Mutating a nanobody against a response regulatory domain

The target is a response regulatory domain-containing protein from Bacteroidota.

Target sequence: MGKTILITEDDTSNIKYFNELLEDSMANILIAKTGTEAITFVKENKNIDIVLMDIQLPDMTGYETTKRIKEIRKDLPVIAQTANAMHDDKQKALNAGCDAYISKPINSEMLYSLINKLLG

Starting nanobody, numbered sequentially along the chain: DVQLVESGGGLVQAGGSLRLSCAASGFTFSNYDMYWGRQAPGKGREWVSGIEYEDGDTAYASSVKGRFTISRDNAKNTLYLQMNNLKPEDTALYYCVKNILGGVFLLGNLPGLQYWGQGTQVTVSS

Co-folded model of the target and the binder:
Amino acid sequence: MGKTILITEDDTSNIKYFNELLEDSMANILIAKTGTEAITFVKENKNIDIVLMDIQLPDMTGYETTKRIKEIRKDLPVIAQTANAMHDDKQKALNAGCDAYISKPINSEMLYSLINKLLG
Amino acid sequence: DVQLVESGGGLVQAGGSLRLSCAASGFTFSNYDMYWGRQAPGKGREWVSGIEYEDGDTAYASSVKGRFTISRDNAKNTLYLQMNNLKPEDTALYYCVKNILGGVFLLGNLPGLQYWGQGTQVTVSS
């Protein structure tokens, strides 16, 4: 309750999907459409509790974005997400400083469970 | 009840090898990603390696990559860690770790998402 989730997503349909998924969660949602915007949100919002990081962003990779975010707040949980899982993607996410990895599509049950376990 | 029972630890000289085992029960082992973690004296818990249940993709902490190999035998509900070229800094209590959620591959310590076993001690003398 009262937790803030930063979601990186540049696809309007996916943004709508996340907003609908989390409508009843009582969480505060911030949406960043670019890696640069996500970094700015982390700098400006000390109350962000968790990041859902799309690895494919229009201006940089989510891995590079994560490295920059971890330089600002090392303890901020970052969950990598991607539709195009490739061999060694888990290792790449680990090397970037991500704390977990999820393949798309993300269903509501998994997302609520993740939020509740991490932030409850 | 979830049970994770580690074994195979011991005292070994630097450069040596050990193979850890984790017997899992109380859940459908083949449906969950599994991990090894460790805790050295006076230090926090460290994520060591993980293995995905579906395609067996793996990841390793930089401190152990190339020396340790995680594997699983789903028919025996058993997780393994082959540790080669051991160093004194590998001395730690080694834990078998289960993700509480399916569909999320853990890459670090996320309190509330992990179930840790009791551990097996590995001591590497120089």

All structures and binding effects described here are inferred by computation rather than observed in experiments.

Mutant 1. D55N removes the charge from a CDR2 aspartate that has no stable contact with the target. The mutation has essentially no effect on predicted binding, and the parent sequence is unchanged. Asn55 also finds no lasting partner, although nearby binder Asp57 gains a salt bridge to target Lys90.

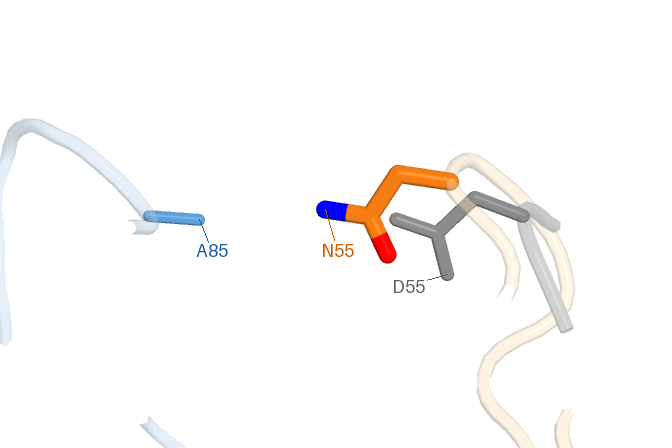
D55N is shown near target Ala85, with the old side chain gray, the new one orange and the target blue. Throughout, dashed lines are the polar contacts of just the one model drawn; the text counts only contacts that most of the models share.

Mutant 2. V104Q places a polar amide in CDR3, where valine rests against target Ile102 and Met110. Next to the parent sequence, this mutant is predicted to bind far worse. No reliable bound structure emerges, plausibly because glutamine is too long and polar for this hydrophobic patch.

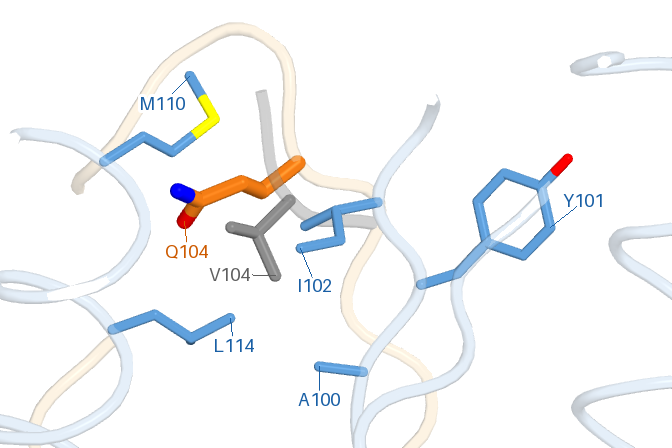
V104Q is shown with target Ala100, Tyr101, Ile102, Met110 and Leu114.

Mutant 3. L106I and G112P alter two CDR3 residues: Leu106 grazes target Asp99 and Ala100, and Gly112 grazes target Lys117. With both mutations, the nanobody is expected to bind more readily, and this mutant becomes the parent sequence. Ile106 keeps the same faint contacts, Pro112 packs against target Lys117, and binder Asp57 gains a salt bridge to target Lys90. Proline may add contact surface while stiffening the loop, but neither mutation can be credited alone.

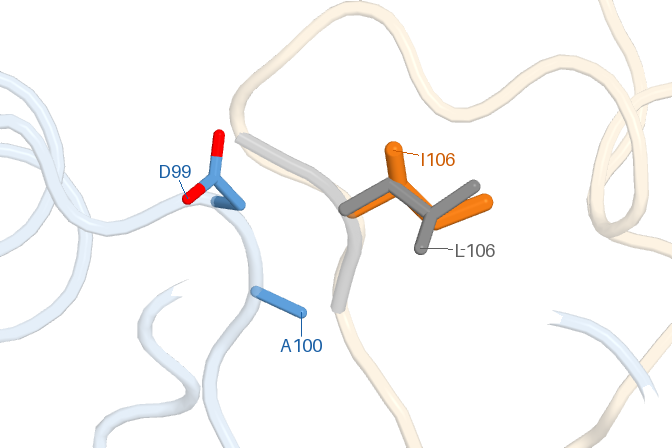
L106I is shown with target Asp99 and Ala100.

Mutant 4. L113F enlarges a CDR3 leucine lying against the helical target residues Leu114, Lys117 and Leu118. Computed affinity worsens. Phe113 holds no steady contact, binder Leu110 loses target Asp99 and Leu118, and binder Leu101 loses target Ser113, although binder Val104 gains target Leu114. The ring probably fits poorly against the helix and shifts the surrounding loop.

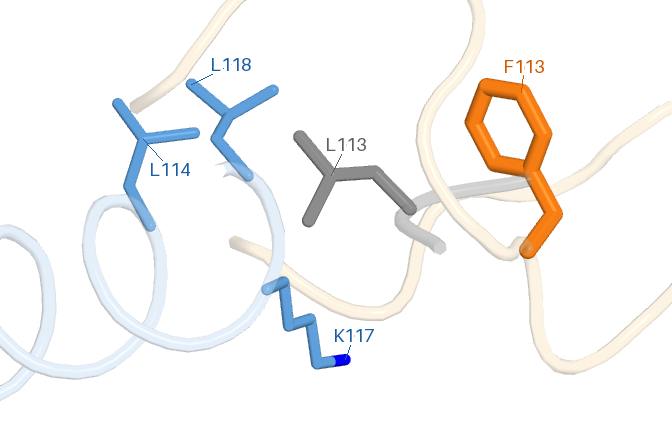
L113F is shown with target Leu114, Lys117 and Leu118.

Mutant 5. L110R and L113D put charges in place of two CDR3 leucines. Leu110 touches target Asp99 and Leu118, while Leu113 touches target Leu114, Lys117 and Leu118. Relative to the parent sequence, the pair greatly weakens the modelled association. The nanobody cannot be placed with confidence. Although opposite charges are available on the target, pairing with them probably cannot repay the loss of hydrophobic packing.

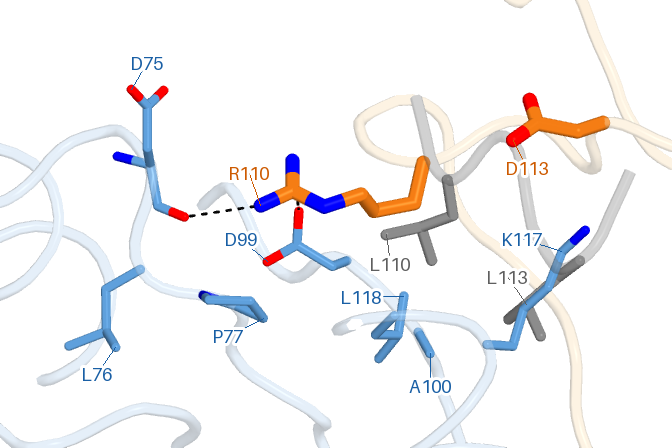
L110R and L113D are shown with target residues including Asp99, Lys117 and Leu118.

Mutant 6. G102S and F105H both fall in CDR3. Gly102 brushes target Met110, while Phe105 lies against target Lys90 and forms a backbone hydrogen bond with target Tyr101. Together the mutations sharply weaken predicted binding. Ser102 still brushes Met110, and His105 keeps the backbone bond but leans on Tyr101 instead of Lys90. Binder Glu52, Asp57 and Lys65 gain hydrogen bonds to target Tyr101, His87 and Gln91, respectively. However, binder Tyr60 loses its backbone bond to target Gln91, and packing is lost at target Gln91 and Ser113. The new polar contacts seem a poor substitute, though the responsibility of each mutation is unresolved.

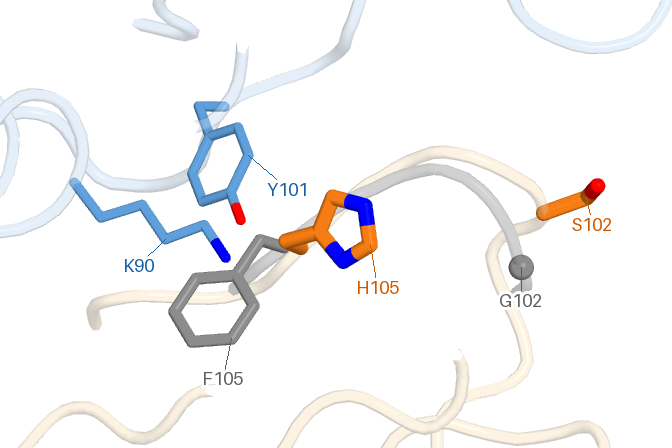
F105H and G102S are shown with target Lys90 and Tyr101.

Mutant 7. G108S adds a small polar side chain to CDR3, where glycine only skims target Asp99. This mutant is predicted to bind better than the parent sequence and takes its place. Ser108 packs against Asp99 and forms both a backbone-to-backbone hydrogen bond and a further hydrogen bond with it. Serine probably secures this stretch of loop, since its hydroxyl suits an aspartate and needs little room.

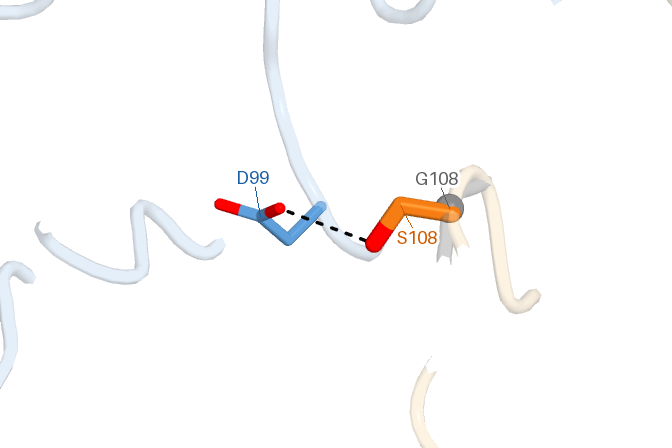
G108S is shown with target Asp99.

Mutant 8. G102L and G103R add large side chains to consecutive CDR3 glycines. Both glycines lightly touch target Met110, and Gly103 also skims target Tyr101 and Ile102. The nanobody is now expected to bind far less readily. No dependable complex is obtained. The loop may need the compactness or backbone freedom of glycine at one or both positions.

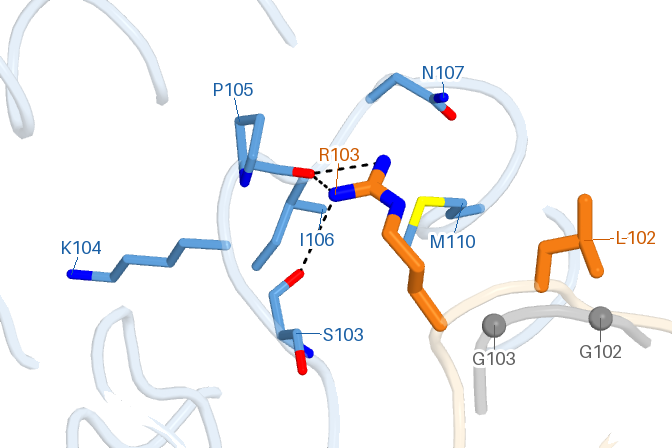
G102L and G103R are shown with target Ser103 through Asn107 and Met110.

Mutant 9. F105Y adds a hydroxyl to the CDR3 ring that rests on target Lys90, and I106L restores the original leucine beside target Asp99 and Ala100. Computed affinity falls steeply. The bound arrangement is too uncertain to assign contacts. Because the starting design accommodates Leu106, the hydroxyl is the likelier cause, but it is not tested alone.

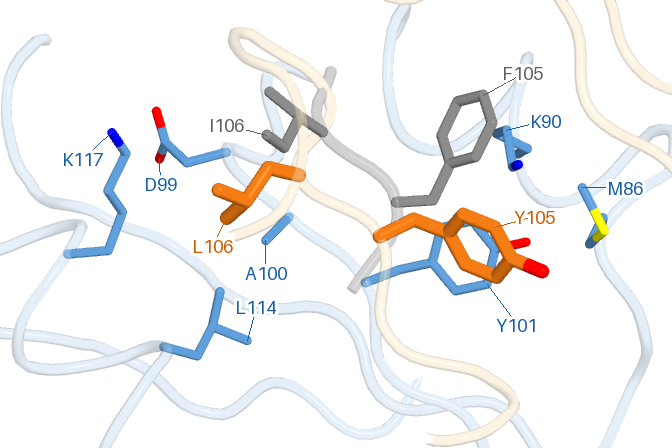
F105Y and I106L are shown with target residues including Lys90, Asp99, Ala100 and Tyr101.

Mutant 10. I100T and F105R make CDR3 more polar. Ile100 scarcely reaches target Lys117, whereas Phe105 contacts target Lys90 and the Tyr101 backbone. Relative to the parent sequence, the modelled association is much weaker. No trustworthy binding geometry results. Arginine beside the positive Lys90 may exchange packing for repulsion, although Thr100 could also contribute.

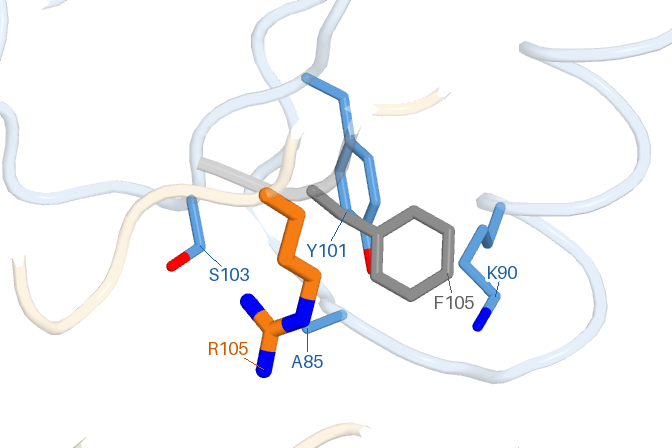
F105R is shown with target Ala85, Lys90, Tyr101 and Ser103.

Mutant 11. D55N is made again, now in a parent sequence carrying L106I, G108S and G112P, where Asp55 of CDR2 still lacks a stable target contact. The mutation greatly weakens predicted binding. Asn55 merely grazes target Lys90, which does not explain the loss. The contrast with mutant 1 cautions that a neutral prediction need not carry over to another background.

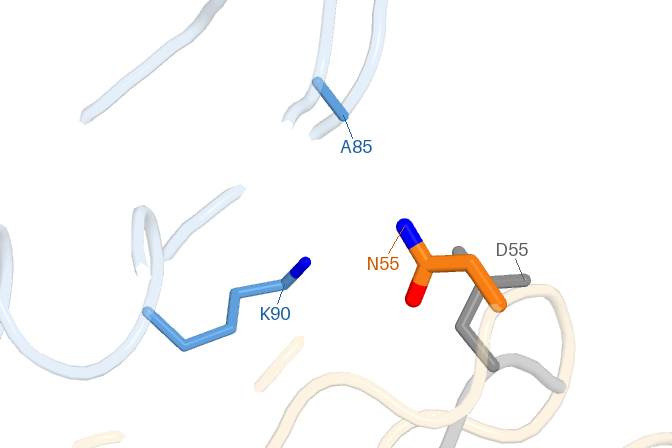
D55N is shown with target Ala85 and Lys90.

Mutant 12. G102R replaces a CDR3 glycine that brushes target Met110. Next to the parent sequence, the mutant is predicted to bind worse. Arg102 makes only the same marginal contact, while binder Leu113 loses its packing against target Leu114. The side chain appears to disturb the loop without gaining anything in return.

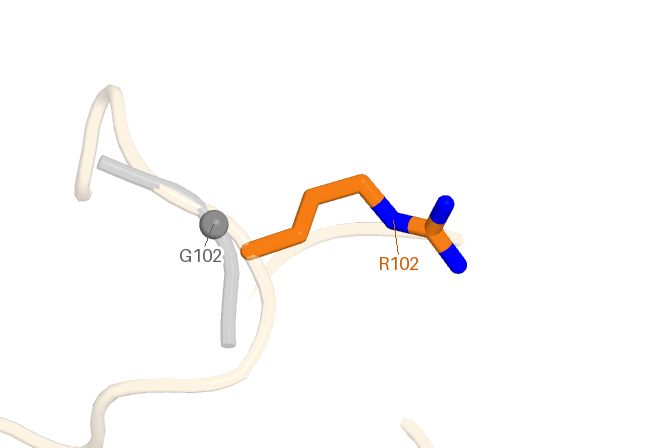
G102R is shown with no target residue near enough to draw.

Mutant 13. S108K and L110R introduce positive charges into CDR3, where Ser108 hydrogen-bonds to target Asp99 and Leu110 lies against target Asp99 and Leu118. The resulting nanobody is expected to bind much less readily. Its placement on the target is uncertain. The acidic site probably depends more on close fit than on an opposite charge.

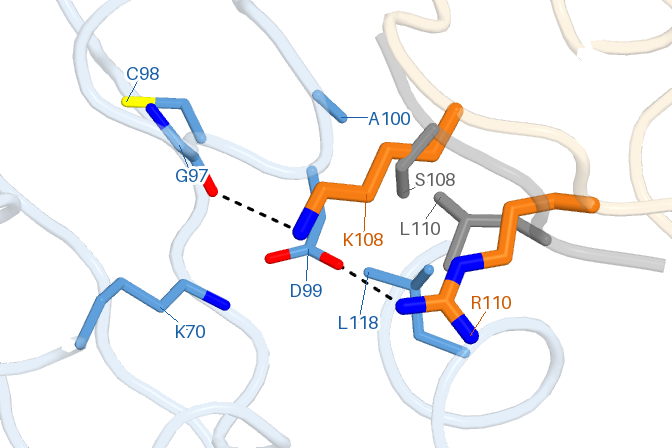
S108K and L110R are shown with target residues including Lys70, Asp99 and Leu118.

Mutant 14. I106F and L110Y bring aromatic rings into CDR3. Ile106 skims target Asp99 and Ala100, and Leu110 contacts target Asp99 and Leu118. Computed affinity worsens markedly. No convincing complex forms in the model, perhaps because one or both rings crowd the loop.

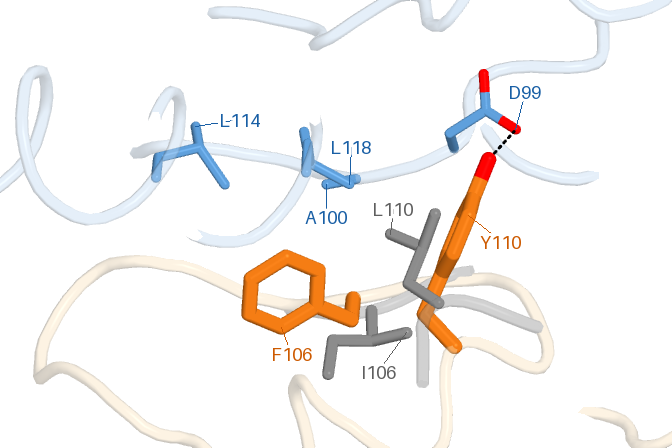
I106F and L110Y are shown with target Asp99, Ala100, Leu114 and Leu118.

Mutant 15. I106F alone replaces the isoleucine that lightly touches target Asp99 and Ala100. Relative to the parent sequence, it greatly weakens the modelled association. Phe106 reaches target Leu114 and Lys117, but binder Leu101 loses its contact with Leu114. At target Asp99, binder Ser108 loses its backbone bond and binder Leu110 its packing. The ring probably displaces its neighbours, which could also account for much of the result for mutant 14.

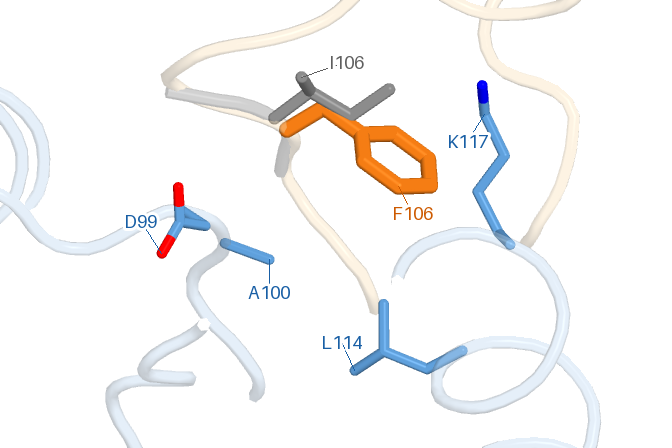
I106F is shown with target Asp99, Ala100, Leu114 and Lys117.

The best design overall is mutant 7, which carries L106I, G108S and G112P. It is predicted to bind far better than the starting nanobody, with moderate confidence in the modelled interface.

Final sequence: DVQLVESGGGLVQAGGSLRLSCAASGFTFSNYDMYWGRQAPGKGREWVSGIEYEDGDTAYASSVKGRFTISRDNAKNTLYLQMNNLKPEDTALYYCVKNILGGVFILSNLPPLQYWGQGTQVTVSS

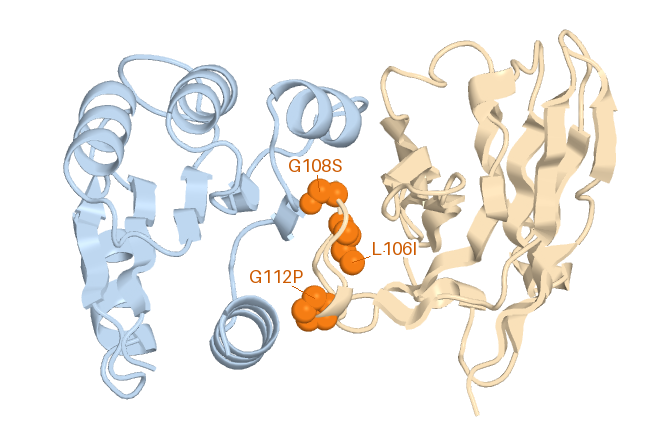
The final complex shows the target in pale blue and the binder in pale orange, with side chains that differ from the start as orange spheres.

The predictions favor a binder whose CDR3 presents aliphatic side chains of moderate size. Binder Val104 covers target Ile102 and Met110, while binder Leu101, Leu110, Pro112 and Leu113 line the target helix from Ser113 to Leu118. Binder Leu107, never mutated here, nestles among target Lys90, Ala93, Leu94 and Cys98 through Ala100. Backbone hydrogen bonds tie binder Phe105 to target Tyr101, and binder Leu107 and Ser108 to target Asp99. Outside CDR3, and also untested, binder Glu52 and Asp57 pair with target Lys90, and framework residues meet target Gln91 and Leu94.

Among the binder residues tried, the predictions favor phenylalanine at 105, a small hydrogen-bonding serine at 108, glycine at 102 and 103, and aspartate at 55. They disfavor phenylalanine at 106 or 113, glutamine at 104, and combinations that trade hydrophobic packing for charge, even where the target offers an opposite charge nearby.